Mutating a minibinder against a Halobacteriales glyoxalase/bleomycin resistance protein

The target was a glyoxalase/bleomycin resistance protein from Halobacteriales.

Target sequence: MNLLDGVYETHVDVADLERAMVFYGDTLGLELGRHEQERKIAFYFTGTPRSMLGVWEKADPKQSHFAFRVAEENVDDMLPFLEDRGIEPRAAFGVEPDEPIVHPWMPSATVYFSDPDGNSLELLADLSDDPDPDGQPMPLSEWRERRE

Starting binder: SKNYTPEERARIAKEYYDQIVAAADAGDMKEAERILDEASENGISDADLYEVKEDAPGWAQAHFIHLMMYVIRRRQ

In silico complex, binder last:
Amino acid sequence: MNLLDGVYETHVDVADLERAMVFYGDTLGLELGRHEQERKIAFYFTGTPRSMLGVWEKADPKQSHFAFRVAEENVDDMLPFLEDRGIEPRAAFGVEPDEPIVHPWMPSATVYFSDPDGNSLELLADLSDDPDPDGQPMPLSEWRERRE
Amino acid sequence: SKNYTPEERARIAKEYYDQIVAAADAGDMKEAERILDEASENGISDADLYEVKEDAPGWAQAHFIHLMMYVIRRRQ
């Protein structure tokens, strides 16, 4: 039995909260849940009403990373979503950023990008296919060909 | 055995960390895992590598954590 049902809240540090709020709120379209102006903190809902990303302004922020979950049926919308918003995806794991990257051991399809402070972000879809525990990262098109 | 000073340990850990992340970024997860094992054999623990990760750029942090999850799943 697993009592825990997921992560409700985490946070990232940023150097400039107003700039980050433009990115997370206006550009990514997350719904603002709470803005603590005097403390320089903003909380955004992350795709369910009860989960949140905290964005905390710090004088000397450390970079971190996390992924936004995307439903598998929307996997082909991930790169267009970023392109429409002027966000450049990153090459990663030997894969050019013109397709989602498949991590075969999960399996997942993901696109890497950054916020204005260098925090590493992902749009990540769990794939319903059987995992390949020994597979190396590959473009989504290659994953789909191998499974036909 | 390996009796590193704290400064030597940090430097050597960073050298391994950079190689590991570079192999992962090239898509060679098995090579990244091999280098991780080599670091352990040379007295650089996972904790030493996690200390390097805490100051690394966000993209490198993502790669290292992903590698660790990959390794854990493969060995279970």

Nothing was measured in a lab: every structure and outcome here is a computer prediction.

The first design changed the binder's Ala24 to Asn and Ala62 to Asn, and predicted affinity fell sharply. Ala24, in helix 1, had grazed the target's Phe93, while Ala62, in helix 4, had rested against the target's His65. Larger polar groups may have fitted poorly, but the variant had no reliable pose to show why.

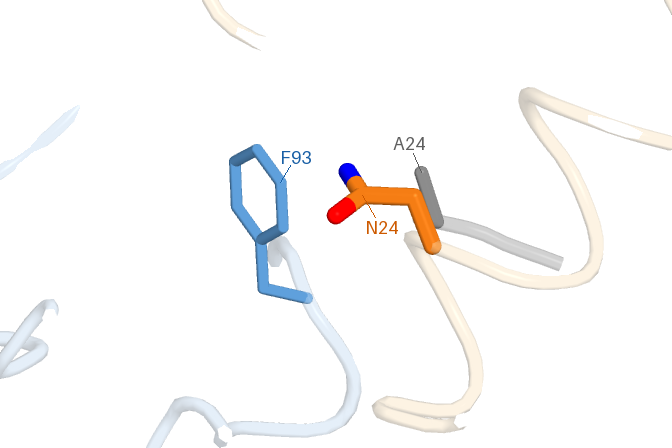
Ala24 to Asn near the target's Phe93, overlaid on the earlier pose, with the old side chain gray, the new one orange and target residues blue. Only one of the repeated predictions is pictured each time, with dashes for its possible hydrogen bonds; the text follows the consensus of the predictions, so the two can differ.

With Met29 to Leu and Ala56 to Asn, the binder was expected to bind about as well as before. In helix 2, leucine kept methionine's packing on the target's Phe93 and Pro137 and its backbone hydrogen bond to Gln136. Loop residue 56 gave up only a marginal contact with the target's Gln63. Neither mutation was kept.

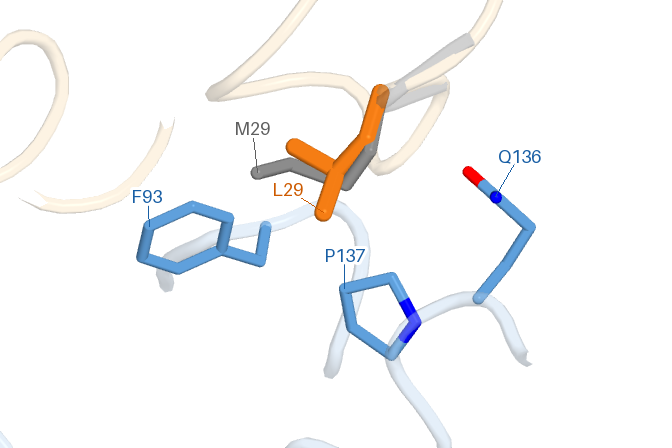
Met29 to Leu beside the target's Phe93, Gln136 and Pro137.

Changing Met29 to Ile and Ala62 to Tyr greatly decreased modelled affinity. No dependable pose emerged. A tyrosine ring may have been too much for alanine's spot against the target's His65, though the isoleucine could also have contributed.

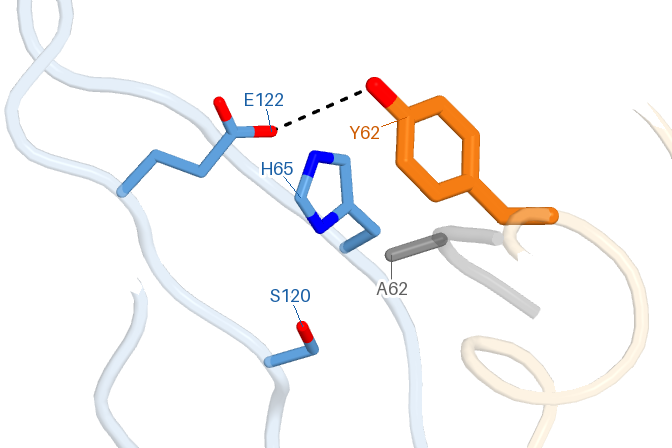
Ala62 to Tyr with the target's His65, Ser120 and Glu122.

In silico, Ala26 to Lys with His66 to Gln improved affinity greatly, and this became the working design. Position 26, in helix 1, only brushed the target's Phe93 and Gly94 either way. In helix 4, glutamine retained histidine's hydrogen bonds to the target's His103 and Trp105 and still packed on Phe93 and His103, though not on Trp105. The binder's Lys53 and Gln61 also gained contacts with the target's His65. A flexible amide may have suited this aromatic cluster better than a rigid ring.

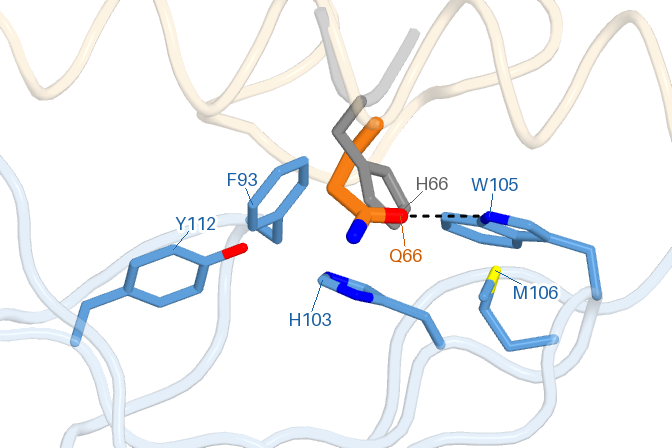
His66 to Gln among the target's Phe93, His103, Trp105, Met106 and Tyr112.

With Lys30 to Arg and His63 to Ile added, the binder was predicted to bind better still, and this became the working design. Lys30, in helix 2, had hardly reached the target's Asp134, whereas arginine formed a salt bridge with it. Ile63, in helix 4, kept histidine's packing on the target's Phe93, a natural partner for a hydrophobic side chain. The binder's Asp25 and Trp59 engaged the target's Arg90, and Ala62 met its Tyr112, although several contacts with its His65 were lost.

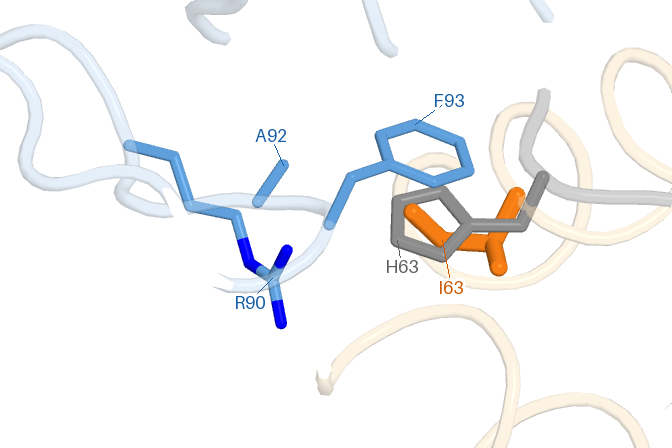
His63 to Ile beside the target's Arg90, Ala92 and Phe93.

Trp59 to Gln and Tyr70 to Phe, both in helix 4, decreased predicted affinity. Gln59 still lay against the target's Arg90 and added hydrogen bonds to it and the Ala91 backbone, but the binder's Asp25 lost its salt bridge there. Phe70 stayed on the target's Trp105 but lacked the hydroxyl that had bonded to Gln136.

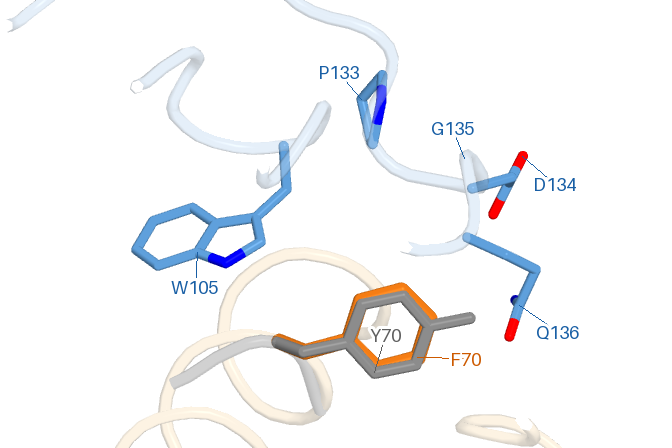
Tyr70 to Phe with the target's Trp105 and Pro133 through Gln136.

For Gly27 to Phe with Met69 to Val, computed affinity dropped far below that of the working design. The loop glycine had skimmed the target's Phe93, Gly94, Gln136 and Pro137, while phenylalanine made no lasting contact. Val69, in helix 4, still touched the target's Trp105, but the binder's Gln66 no longer packed there and Tyr70 lost its hydrogen bond. The loop may have needed glycine's flexibility, or the helix methionine's reach.

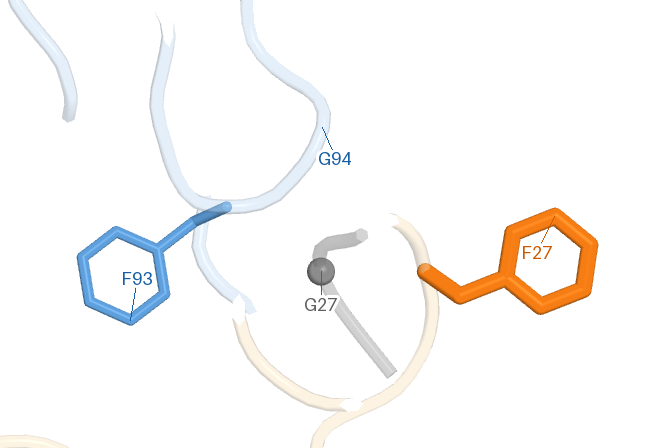
Gly27 to Phe near the target's Phe93 and Gly94.

With Asp25 to Ala and Lys26 to Arg in helix 1, the binder was expected to bind worse. Ala25 preserved the backbone hydrogen bonds to the target's Phe93 and Gly94, but lost the carboxylate that had paired with Arg90 and bonded to the Phe93 backbone. Arg26 stayed as peripheral as lysine, making the missing acid the likelier cause.

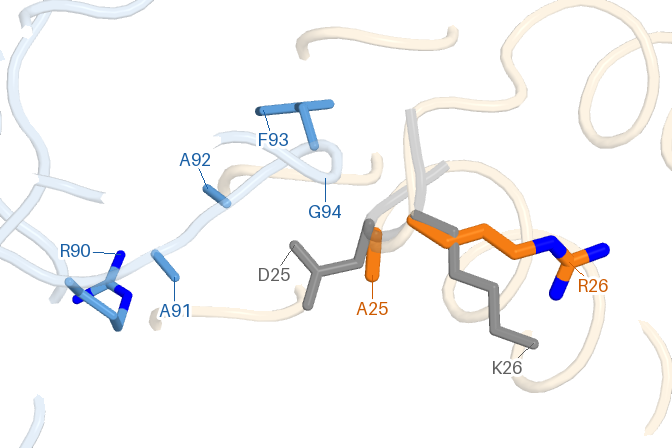
Asp25 to Ala and Lys26 to Arg along the target's Arg90 through Gly94.

Changing Gly58 to Asp and Trp59 to Thr in helix 4 cut modelled affinity steeply. Asp58 kept the backbone hydrogen bond to the target's Gln63 and pressed against Gly118 and Ser120, while Thr59 remained on Arg90. However, the binder's Asp25 and Asp55 lost their salt bridges to the target's Arg90 and Lys62, and Gln61 lost its bond to the target's Gln63 backbone. A side chain at 58 may have pushed the helix out of place.

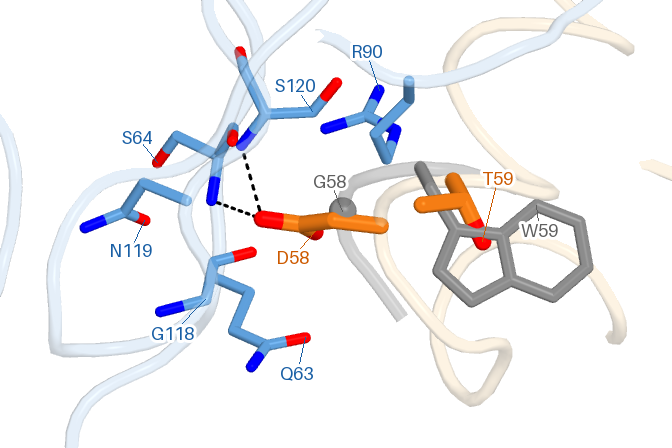
Gly58 to Asp and Trp59 to Thr with the target's Gln63, Ser64, Arg90 and Gly118 through Ser120.

In silico, Lys26 to Trp with Met29 to Trp lowered affinity by a wide margin. Trp26 stayed on the fringe. Trp29 covered the target's Phe93, Gln136 and Pro137 as methionine had, but lost the backbone hydrogen bond to Gln136. The binder's Arg30 also parted from the target's Asp134, suggesting that the extra bulk displaced helix 2.

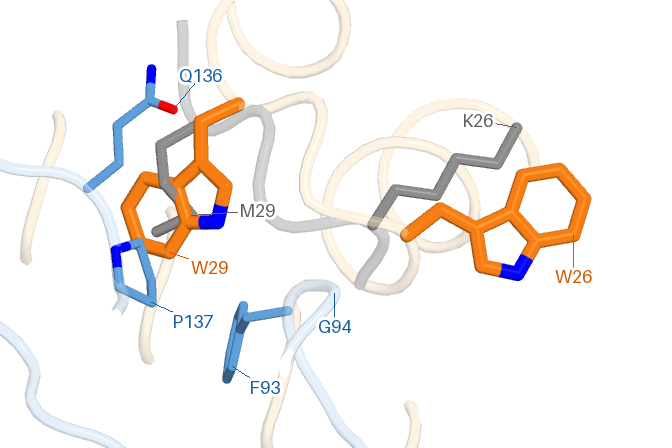
Lys26 to Trp and Met29 to Trp near the target's Phe93, Gly94, Gln136 and Pro137.

With Met29 to Leu and Ala62 to Glu, weaker binding was predicted. Leucine again reproduced methionine's contacts, which pointed to position 62. Glutamate reached beyond alanine's partners, the target's His65 and Tyr112, to hydrogen bond with Ser120. That put it close to the target's Glu122, where like charges probably repelled.

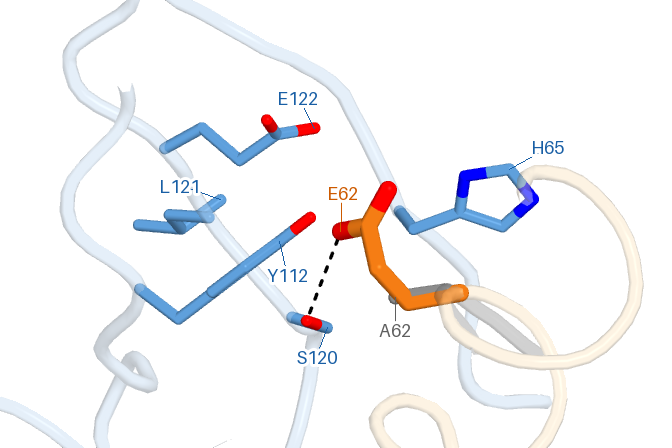
Ala62 to Glu among the target's His65, Tyr112 and Ser120 through Glu122.

Asp25 to Gly together with Ala62 to Val decreased computed affinity. Gly25 held only the backbone bonds to the target's Phe93 and Gly94, giving up the Arg90 salt bridge. Val62 added packing on the target's Ser120, but the binder's Arg30 lost its salt bridge. Both residues are also less favorable in helices than those they replaced.

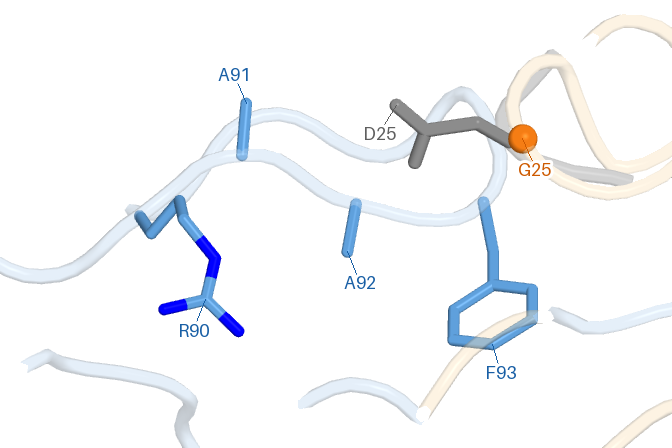
Asp25 to Gly beside the target's Arg90 through Phe93.

For Asp28 to Tyr with Gly58 to Phe, predicted affinity declined sharply. Loop residue 28 only grazed the target's Gln136 in either form. Phe58 packed on the target's Gln63 and Ser120 but lost glycine's backbone hydrogen bond. As with Asp58, the binder's Asp55 and Gln61 let go of their partners, again suggesting crowding.

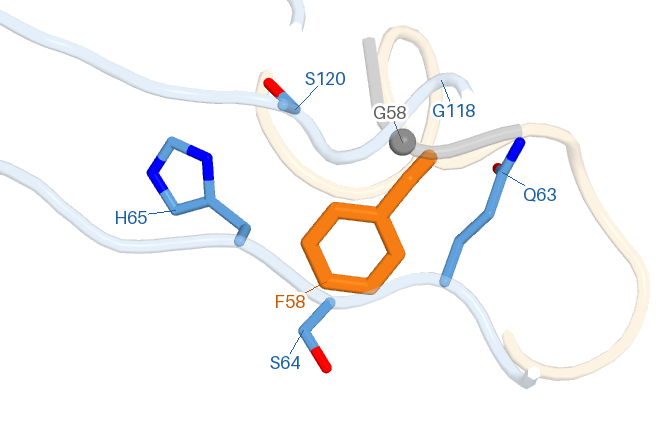
Gly58 to Phe with the target's Gln63 through His65, Gly118 and Ser120.

With Ala24 to Met and Arg74 to His, the binder was expected to bind far worse. Met24 packed more fully on the target's Phe93, while the binder's Met29 lost contact with that ring. Near the end of helix 4, the shorter, mostly neutral His74 contacted the target's Pro133 in place of Asp134. Arg30 also let go, leaving that target acid without either salt bridge.

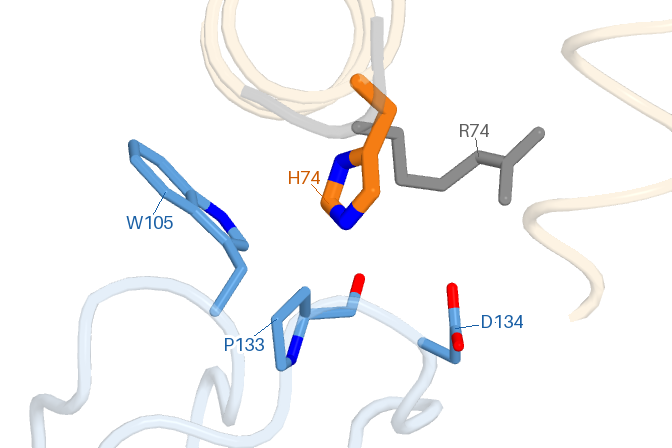
Arg74 to His near the target's Trp105, Pro133 and Asp134.

Changing Ile63 to His and Gln66 to His greatly reduced modelled affinity. Both histidines packed on the target's Phe93, and His66 bonded to His103 and Trp105, so their own contacts did not explain the drop. Elsewhere, the binder lost contacts with the target's Arg90 and Tyr112. Since Lys26 and Arg30 were still present, this reversal showed that Ile63, Gln66 or both mattered in the predictions.

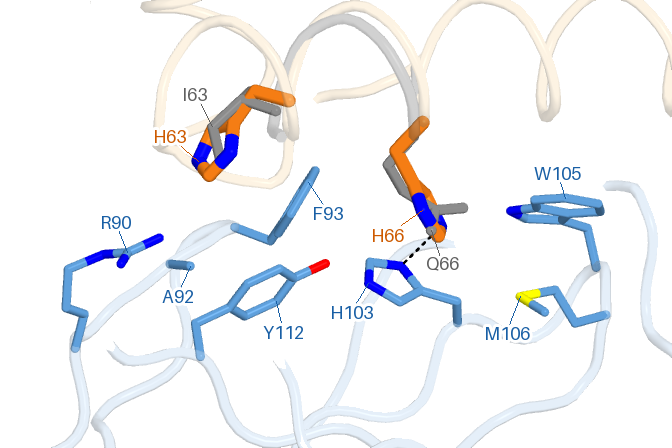
Ile63 to His and Gln66 to His among the target's Arg90, Phe93, His103, Trp105 and Tyr112.

In silico, Met29 to Gln with Gly58 to Asn left affinity far below that of the working design. Polar Gln29 kept the backbone bond to the target's Gln136 and the contact with Pro137, but left Phe93. Asn58 lost glycine's bond to the target's Gln63, and the binder's Arg30, Asp55 and Gln61 lost their polar contacts too.

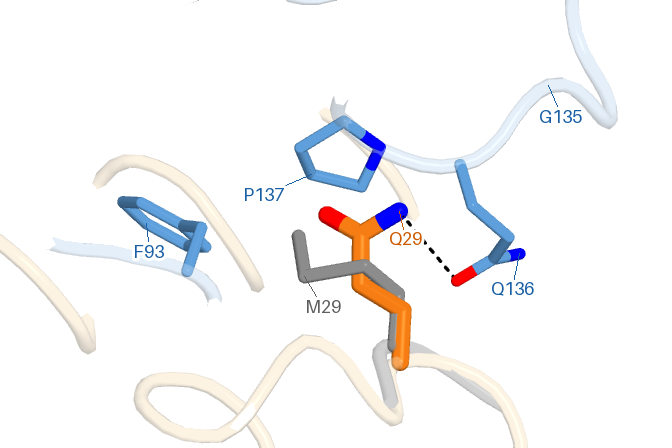
Met29 to Gln beside the target's Phe93 and Gly135 through Pro137.

The best design overall carried Ala26 to Lys, Lys30 to Arg, His63 to Ile and His66 to Gln. It had a confidently modelled interface and was predicted to bind far better than the starting binder.

Final binder: SKNYTPEERARIAKEYYDQIVAAADKGDMREAERILDEASENGISDADLYEVKEDAPGWAQAIFIQLMMYVIRRRQ

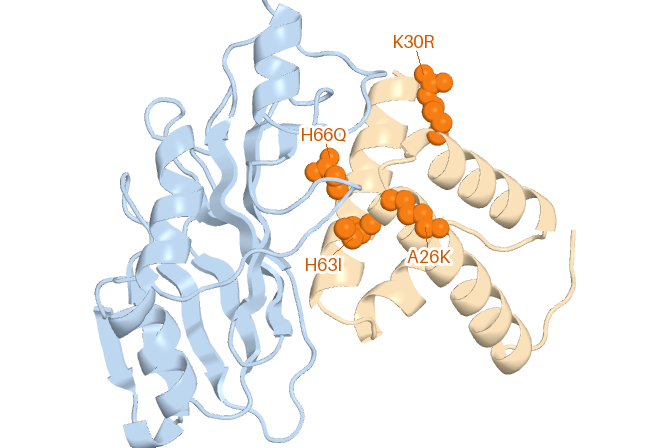
The final complex, with the target pale blue, the binder pale orange and side chains that differ from the start as orange spheres.

Every design paired two mutations, so preferences at single positions remain inferences. The predictions favored covering the target's Phe93 with medium hydrophobic side chains: Met or Leu at binder position 29 and Ile at 63. Around the target's Trp105, they favored the binder's Gln66, Met69, Tyr70 and Arg73. They also favored complementary charges, with the binder's Asp25 (alongside Trp59) at the target's Arg90, Asp55 at its Lys62, and Arg30 and Arg74 at its Asp134.

Where the binder came close to the target, the predictions favored staying small, with Gly58 and Ala62 in helix 4 and perhaps Ala24 and Gly27 as well. They argued against enlarging those residues, placing an acid near the target's Glu122, putting a very bulky or polar residue at binder position 29, or restoring the histidine pair at 63 and 66.